The surface of probable chorismate pyruvate-lyase from Coxiella burnetii considered here is assembled from a turn between strands, a neighbouring loop, and a helix that runs into the C-terminal tail. It mixes charged and polar groups with nonpolar side chains, and its partner is a helical minibinder of 64 residues. All structures and binding effects described here are computed, not measured.

The target sequence is: MKKQLFWAPQNEIPSTLWTANERSWLTHPGSLTQRLRKTTDGQIQHHLLREVFDAPVDEETQLLGISQPELALIREIEWRYFESLWVAGRVVIPKKTLEREGSPLNHIGERSLGDILFANAKFTRGDLEFRQITADHPYYFYVKEIANGSCIWARRSLFYFERDPLLVSEIFSPALFLESSVSND

The starting binder is: DRERRRRFYRRLARLAAKAYQSSGPIRERFVRAYKRTRQIYRRGGVSEETEERMIRALEAILAE

This is the structural model for those sequences.
Amino acid sequence: MKKQLFWAPQNEIPSTLWTANERSWLTHPGSLTQRLRKTTDGQIQHHLLREVFDAPVDEETQLLGISQPELALIREIEWRYFESLWVAGRVVIPKKTLEREGSPLNHIGERSLGDILFANAKFTRGDLEFRQITADHPYYFYVKEIANGSCIWARRSLFYFERDPLLVSEIFSPALFLESSVSND
Amino acid sequence: DRERRRRFYRRLARLAAKAYQSSGPIRERFVRAYKRTRQIYRRGGVSEETEERMIRALEAILAE
């Protein structure tokens, strides 16, 4: 069975690798936060797990154009529907982006970053890329309690505050896809 | 008991991950049973014995 084990844009992913529901969620062009709230009638819960200055992983530093050992603000969150993990999120904010004048990124707190990113016209979004995560990828850490050896879909994109980048990565639990599937399928 | 509920949902999520590796017909049967199981469980009042029966029923679908 073929797997998508490297980051690629939507048009480079064979249509047979994902269901229509998976594609719909992964390629959602708007706010994932708003879609999660709508799908769950407001019951989805956002939890901030960790927010620290730390070194990003190599692929992140390359994408962001920063050098080792440069630290970034690492923000890790989860979205749960009741007790079920639906999405794990990882945000990497270089210090330059964090320190840019007028940046709202210094005081995110327990809020969803998505609400900030999509409400402020100074943010623009780069292209989405997608891959399946296996145990050899650093992002597997966020979903290993539920993955049980399976491949897990993830997406990533850069956002820019004016011209300074940040990276948003989201890892999608199979539970989300199973629980959100349309019953008339 | 929140810890018991979290453990049950974790078991369901692990089965869901396995279902993605199954054939289309098996996966479709699993999805229907999984959704019904979650609906019943969310209403509450499910004993630990019934939790185990629910898990075994879902596992049986994946073993086909």
């Amino acid at each position: 069975m073929k797997k998508q084990l490297f980051w690629a844009p939507q048009n480079e992913i064979p249509s047979t690798l994902w269901t229509a529901n998976e594609r719909s969620w992964l390629t959602h062009p708007g706010s994932l936060t708003q879609r999660l709230r709508k799908t769950t009638d407001g019951q989805i819960q956002h939890h901030l797990l960790r927010e620290v200055f730390d070194a990003p992983v190599d692929e992140e530093t390359q994408l962001l154009g920063i050098s080792q050992p440069e630290l970034a603000l690492i923000r890790e969150i989860e979205w749960r529907y009741f007790e079920s993990l639906w999405v794990a999120g990882r945000v990497v904010i270089p210090k330059k982006t964090l320190e840019r004048e007028g940046s709202p990124l210094n005081h995110i707190g327990e809020r969803s970053l998505g609400d900030i990113l999509f409400a402020n016209a100074k943010f623009t979004r780069g292209d989405l890329e997608f891959r399946q995560i296996t145990a050899d990828h650093p992002y597997y850490f966020y979903v290993k309690e539920i993955a049980n050896g399976s491949c897990i879909w993830a997406r990533r994109s850069l956002f820019y505050f004016e011209r300074d980048p940040l990276l948003v990565s989201e890892i999608f639990s199979p539970a989300l896809f199973l629980e959100s599937s349309v019953s008339n399928d | 008991d929140r810890e018991r509920r979290r453990r049950f949902y974790r078991r369901l999520a692990r089965l869901a991950a396995k279902a993605y590796q199954s054939s289309g017909p098996i996966r479709e049967r699993f999805v229907r049973a999984y959704k019904r199981t979650r609906q019943i469980y969310r209403r509450g009042g499910v004993s630990e014995e019934t939790e185990e029966r629910m898990i075994r029923a879902l596992e049986a679908i994946l073993a086909e």

Each mutant is made from the working design, the best binder up to that point, and is compared with it.

Upon introducing lysine in place of Arg14, in the binder's first helix, the complex is predicted to form about as readily. The substitution keeps the positive charge. Neither binder can be placed reliably on the target, so there are no contacts to compare, and the starting sequence remains the working design.

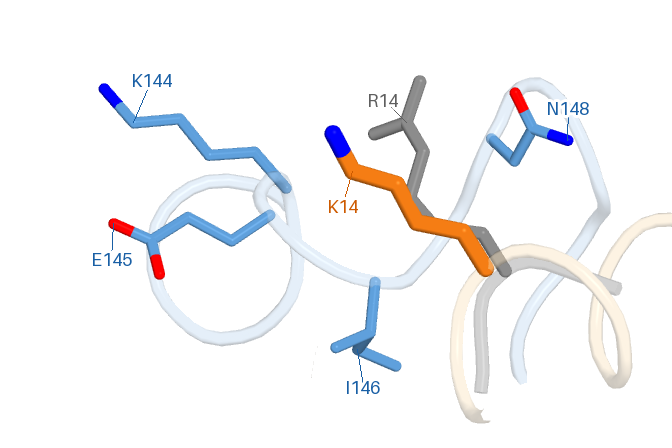
Lysine (orange) in place of Arg14 (gray), with target residues Lys144, Glu145, Ile146 and Asn148 in blue. Here and below, any dashes link polar atoms that lie close in one sampled model; the text goes by what most predictions agree on, which may be fewer bonds.

With asparagine in place of Tyr9 and tyrosine in place of Lys35, computed affinity turns out lower. The first helix loses an aromatic ring, while the second trades a charge for one. The binding geometry is still uncertain and offers no explanation. Neither substitution is kept.

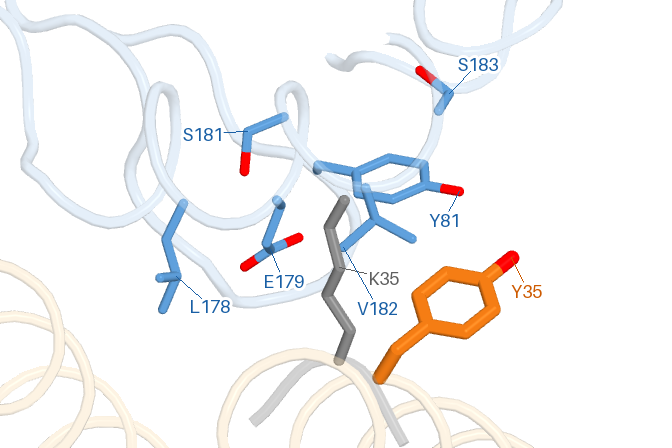
Tyrosine in place of Lys35, with target residues Tyr81, Leu178, Glu179 and Ser181 to Ser183.

For glycine in place of Arg14, the predicted verdict is roughly steady binding. Glycine removes the side chain and generally loosens a helix, but without a dependable model of either complex, little can be inferred. The working design is unchanged.

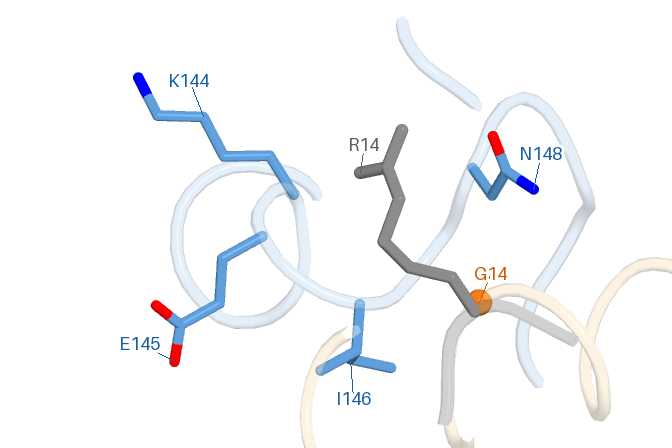
Glycine in place of Arg14, with target residues Lys144, Glu145, Ile146 and Asn148.

For the mutant with alanine in place of Arg5, glutamate in place of Tyr9 and methionine in place of Tyr20, predicted binding improves greatly. The first helix now takes a defined position. Its Ala5 rests against target Glu83, and its Glu9 against Glu83 and Ser84 at the turn. Farther along, Met20 lies on target Glu22 and Leu178, where a flexible nonpolar chain plausibly suits the leucine. The gain cannot be divided among the substitutions, and all three enter the working design.

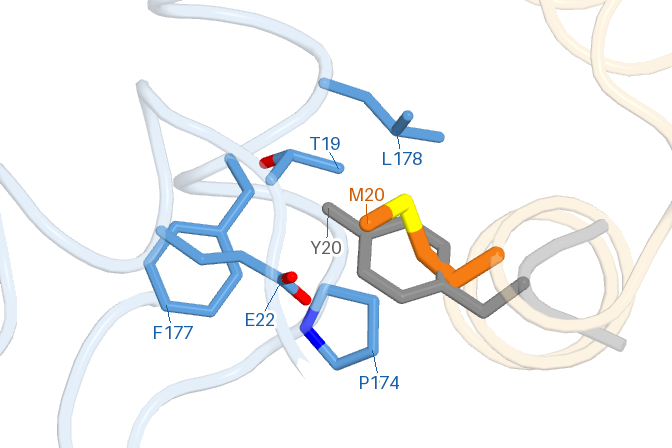
Methionine in place of Tyr20, with target residues Thr19, Glu22, Pro174, Phe177 and Leu178.

Carrying leucine in place of Arg14, valine in place of Ala17 and leucine in place of Arg38, the binder is expected to attach far less firmly. Previously, Arg14 hydrogen-bonded to the target's Asn148 and Glu145 backbone, and Ala17 touched target Pro174. Arg38, on the second helix, made a hydrogen bond to target Ser84 and a salt bridge with Glu179. The mutant has no reliable placement. Lost polar bonds or valine's poor fit to helices could contribute, but no cause is isolated, and the set is dropped.

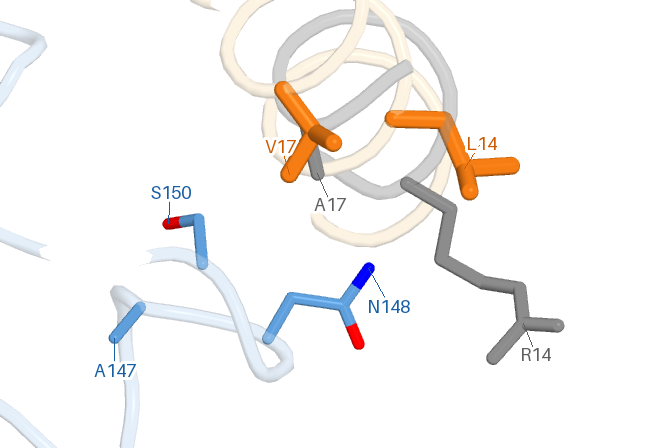
Leucine in place of Arg14 and valine in place of Ala17, with the old binder laid onto the new pose beside target Ala147, Asn148 and Ser150.

Upon introducing lysine in place of Gln39, the modelled complex forms about as readily. Neither side chain at this second-helix position keeps contact with the target. Elsewhere, binder Lys35 gains a salt bridge with target Asp185, while binder Arg2 and Arg6 lose some packing at the turn, with no evident net effect. Gln39 stays.

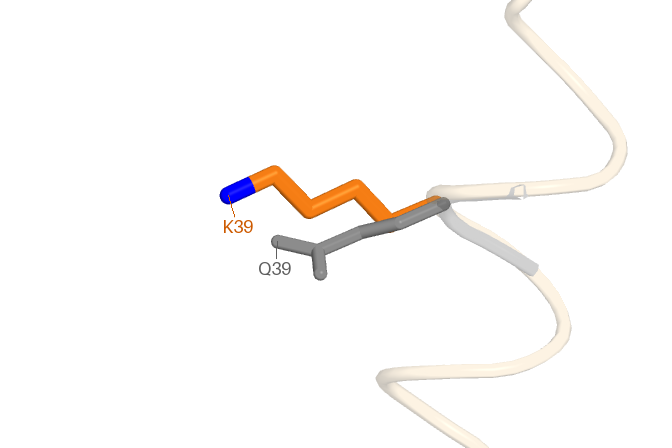
Lysine in place of Gln39, with no target residue near enough to be drawn.

With phenylalanine in place of Ala17, predicted affinity turns out higher. The alanine touched only target Pro174, whereas the ring also reaches Ile146, Ala147, Ser150 and Ile152. Covering this largely nonpolar patch probably outweighs the packing that binder Arg2 and Arg6 lose at the turn. Phe17 joins the working design.

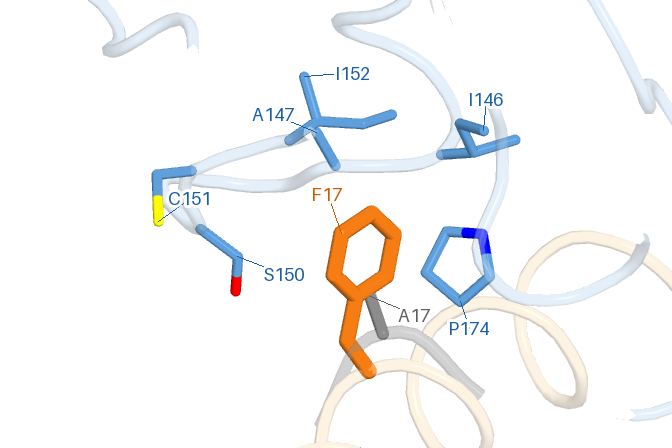
Phenylalanine in place of Ala17, with target residues Ile146, Ala147, Ser150, Ile152 and Pro174.

For methionine in place of Ala16 and leucine in place of Arg42, the computed verdict is worse binding. The binder sits differently, with position 16 leaving target Pro174 for Phe53. Arg42 had lain against target Tyr81 and Phe82 and paired with Glu179, but the leucine finds no lasting partner. Either crowding at position 16 or the missing salt bridge could explain the shift. Both substitutions are discarded.

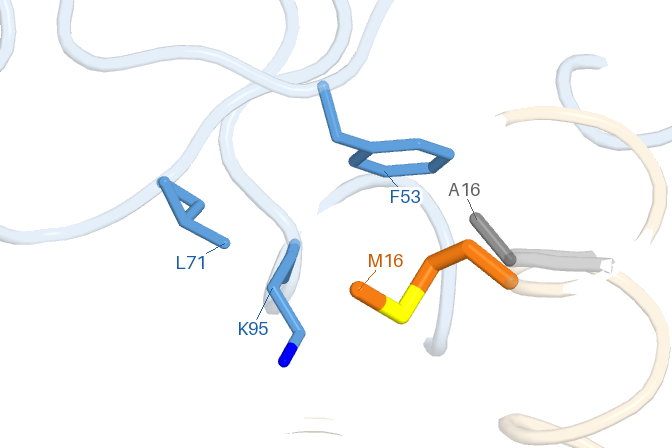
Methionine in place of Ala16, with the old binder laid onto the new pose beside target Phe53, Leu71 and Lys95.

For the mutant with lysine in place of Gln39, now alongside Phe17, predicted binding persists essentially unchanged. Position 39 again has no regular partner on the target, and only packing contacts shift elsewhere. The added charge appears to lie outside the interface and is not adopted.

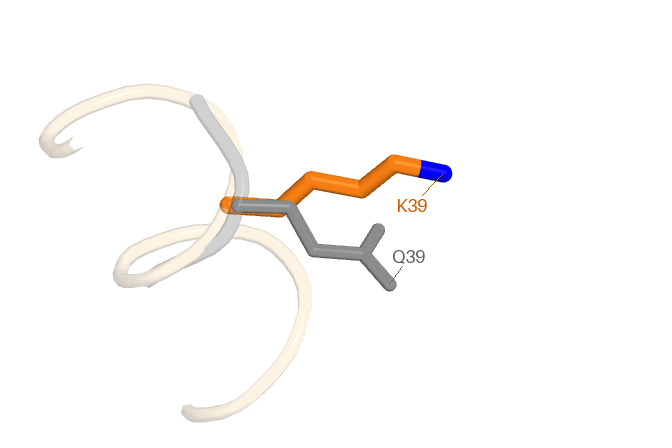
Lysine in place of Gln39, with no target residue within drawing distance.

Carrying tyrosine in place of Glu9, glutamate in place of Ala13 and alanine in place of Phe17, the binder is predicted to attach less firmly. Tyr9 adds target Phe82 to the contacts at the turn. Glu13 still touches target Ile146 and forms hydrogen bonds to Ser84 and the Leu85 backbone. Ala17 retains target Ala147 and Pro174 but gives up the rest of the ring's patch. New bonds evidently guarantee no gain, perhaps because partly burying a carboxylate is costly, though the three effects cannot be separated. The working design stands.

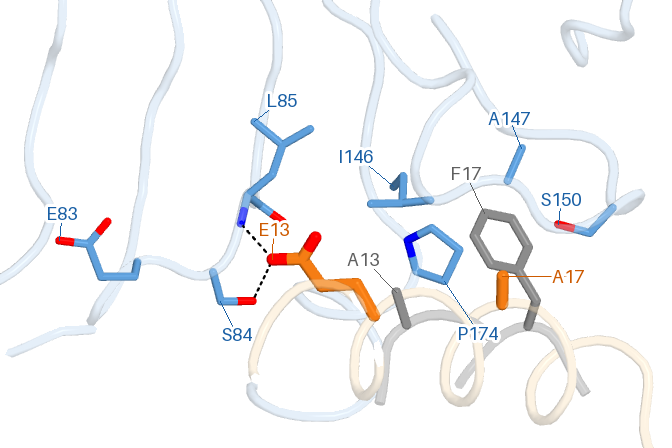
Alanine in place of Phe17 and glutamate in place of Ala13, with target residues including Ser84, Leu85, Ile146, Ala147 and Pro174.

Upon introducing leucine in place of Arg38 alone, the complex is predicted to form more readily. Leucine gives up the hydrogen bond to target Ser84 and the salt bridge with Glu179, yet still lies against that glutamate. Meanwhile, binder Arg6 gains packing on target Arg80 and Glu83, and binder Glu9 bonds to the Glu83 backbone. The shorter, neutral side chain may let the first helix settle better at the turn. Leu38 is kept, which shows that a losing combination can conceal a useful substitution.

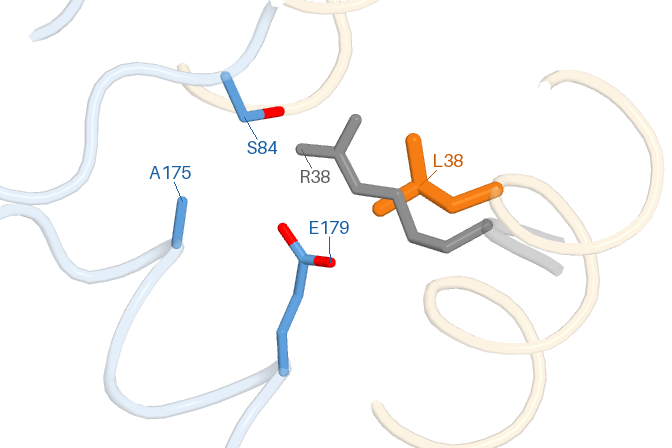
Leucine in place of Arg38, with target residues Ser84, Ala175 and Glu179.

With tyrosine in place of Arg6, asparagine in place of Glu9 and serine in place of Lys35, modelled affinity turns out lower. Position 6 exchanges its salt bridge with target Glu83 for a hydrogen bond to Glu145. Asn9 touches target Glu83 but lacks the glutamate's hydrogen bonds to the turn. Ser35 only grazes target Val182, whereas lysine reached Glu179 and the Ser181 backbone. Any of these losses may matter, and none of the substitutions is retained.

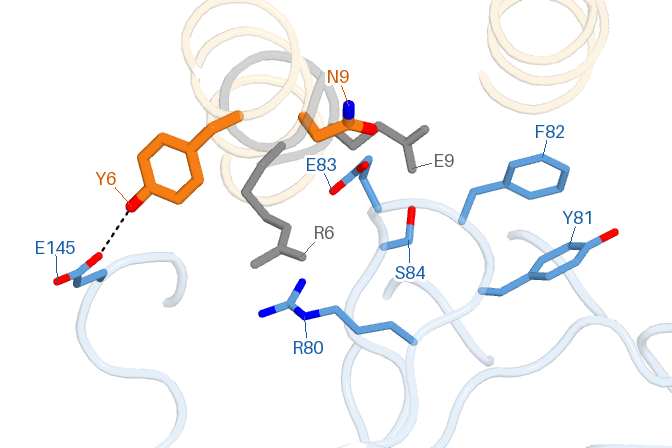
Asparagine in place of Glu9 and tyrosine in place of Arg6, with target residues Arg80 to Ser84 and Glu145.

For alanine in place of both Phe17 and Val31, the predicted verdict is improved binding. Ala17 loses most of the ring's contacts but touches target Ala147 and makes a backbone hydrogen bond to Ser150, while binder Arg14 gains hydrogen bonds to target Asn148. On the second helix, Val31 rested on target Leu178, which Ala31 merely brushes. Smaller side chains may allow a different fit against the loop. Since phenylalanine was favored earlier, the preference at position 17 may depend on its surroundings, or the gain may come from position 31. Both alanines enter the working design.

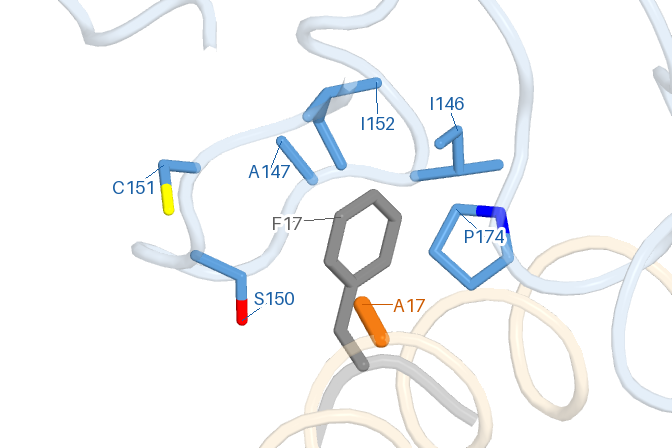
Alanine in place of Phe17, with target residues Ile146, Ala147, Ser150, Ile152 and Pro174.

For the mutant with asparagine in place of Tyr34, computed binding deteriorates. The tyrosine extends from the second helix over target Leu178 and Glu179, which the short, polar asparagine scarcely reaches. New packing by binder Arg27 and Ala31 on that leucine apparently cannot replace the broad ring. Tyr34 stays.

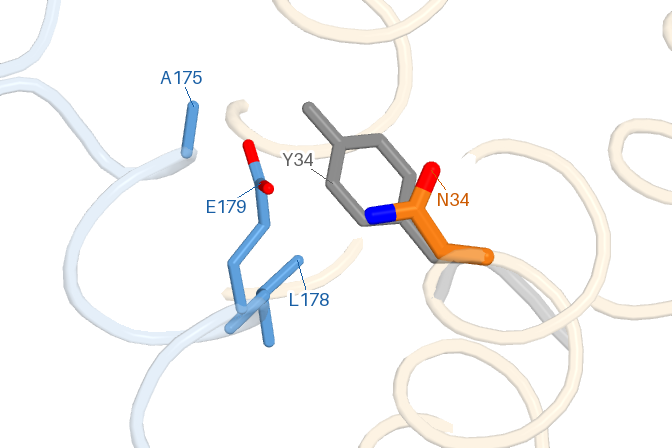
Asparagine in place of Tyr34, with target residues Ala175, Leu178 and Glu179.

Carrying glutamate in place of Arg6, the binder is expected to attach less firmly. The arginine paired with target Glu83 despite the nearby positive charge of target Arg80, whereas the glutamate holds no lasting contact. Binder Arg2 also loses its salt bridge, and binder Glu9 loses its bonds to the target backbone and lies close to the like charge of Glu83. Too much negative charge probably unsettles this end of the helix, and Arg6 is retained.

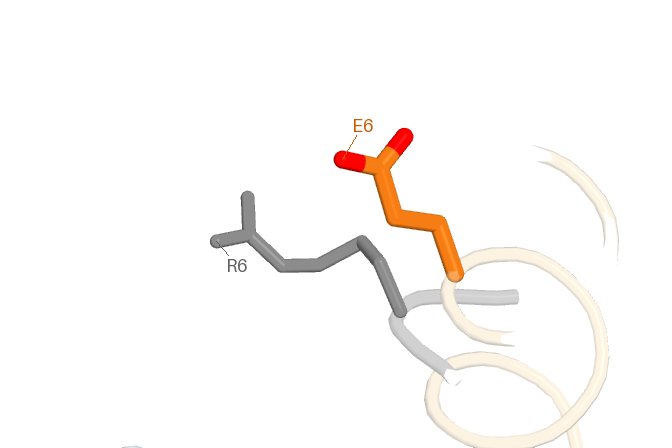
Glutamate in place of Arg6, with the old binder laid onto the new pose and no target residue close enough to be drawn.

Upon introducing tyrosine in place of Glu9, phenylalanine in place of Arg32 and arginine in place of Tyr34, the modelled complex forms far less readily. Tyr9 lies across target Phe82, Glu83 and Ser84 without the glutamate's hydrogen bonds. Phe32 just skims target Val182, where arginine had rested on Ser183. Arg34 gains a salt bridge with target Glu179 but loses the ring's packing there and on Leu178. Disturbing both helices at once may explain the size of the loss. The set is rejected.

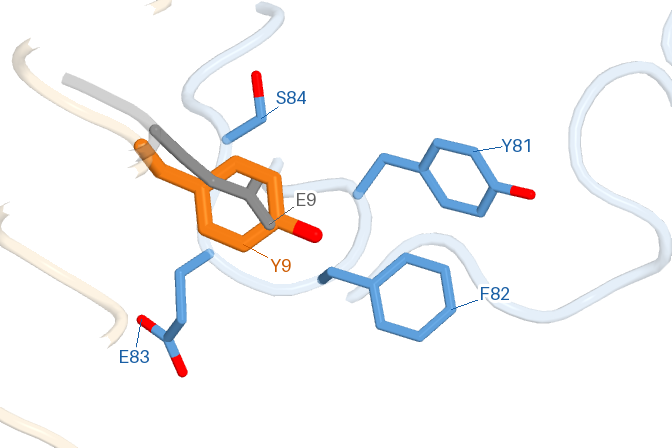
Tyrosine in place of Glu9, with target residues Tyr81, Phe82, Glu83 and Ser84.

With asparagine in place of Glu9 alone, predicted affinity turns out lower. Asparagine still touches target Glu83 and hydrogen-bonds to Ser84, but the bonds to the backbone of both residues disappear. Binder Lys18 also parts from target Asn148. The longer reach and charged carboxylate of glutamate probably suit the backbone amides of the turn better, and Glu9 stays.

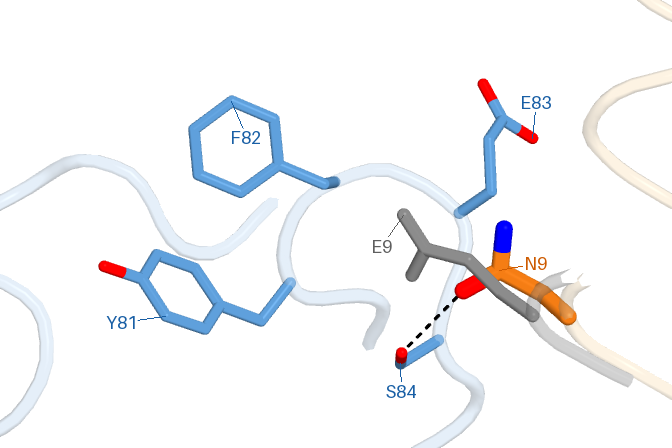
Asparagine in place of Glu9, with target residues Tyr81, Phe82, Glu83 and Ser84.

The best design overall, predicted to bind far better than the start, has alanine in place of Arg5, glutamate in place of Tyr9, methionine in place of Tyr20, alanine in place of Val31 and leucine in place of Arg38. Position 17 is back to its starting alanine.

Its sequence is: DRERARRFERRLARLAAKAMQSSGPIRERFARAYKRTLQIYRRGGVSEETEERMIRALEAILAE

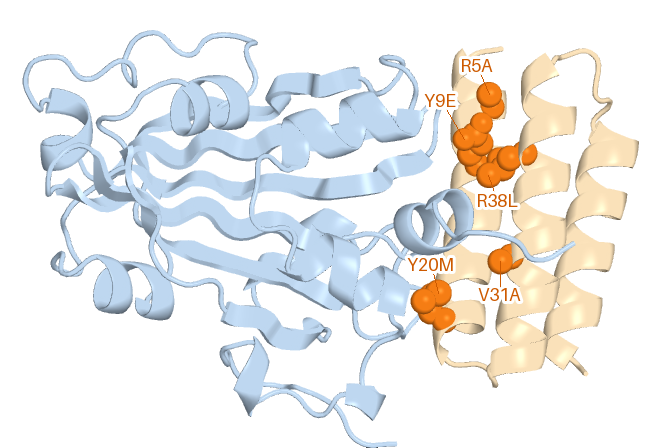
The whole final complex, with the target in pale blue, the binder in pale orange and the side chains that differ from the start as orange spheres.

At the target's turn, the predictions favor a binder with glutamate at position 9, bonding to the backbone of Glu83 and Ser84, and arginine at position 6, joined by Arg2 in pairing with target Glu83. Along the target's loop, binder Arg10 pairs with Glu145, and binder Arg14 and Lys18 bond to Asn148, although these roles rest mainly on modelled contacts. Position 17 can offer this loop either a phenylalanine ring or, alongside Ala31 and Leu38, a small alanine.

Against the target's helix, the predictions favor largely nonpolar cover. Binder Ala16 and Met20 lie on Pro174 and Leu178, and single substitutions support a tyrosine ring at position 34 and leucine over arginine at 38. Binder Lys35 bonds to the tail, and Arg42 supplies the salt bridge to target Glu179, while position 39 accepts glutamine or lysine alike. The clearest things to avoid are a negative charge at position 6 and a short amide at 9 or 34. Tyrosine at 9, larger residues at 13 and 16, and the loss of Lys35 or Arg42 are also suspect, though they are disfavored only in combination with other substitutions.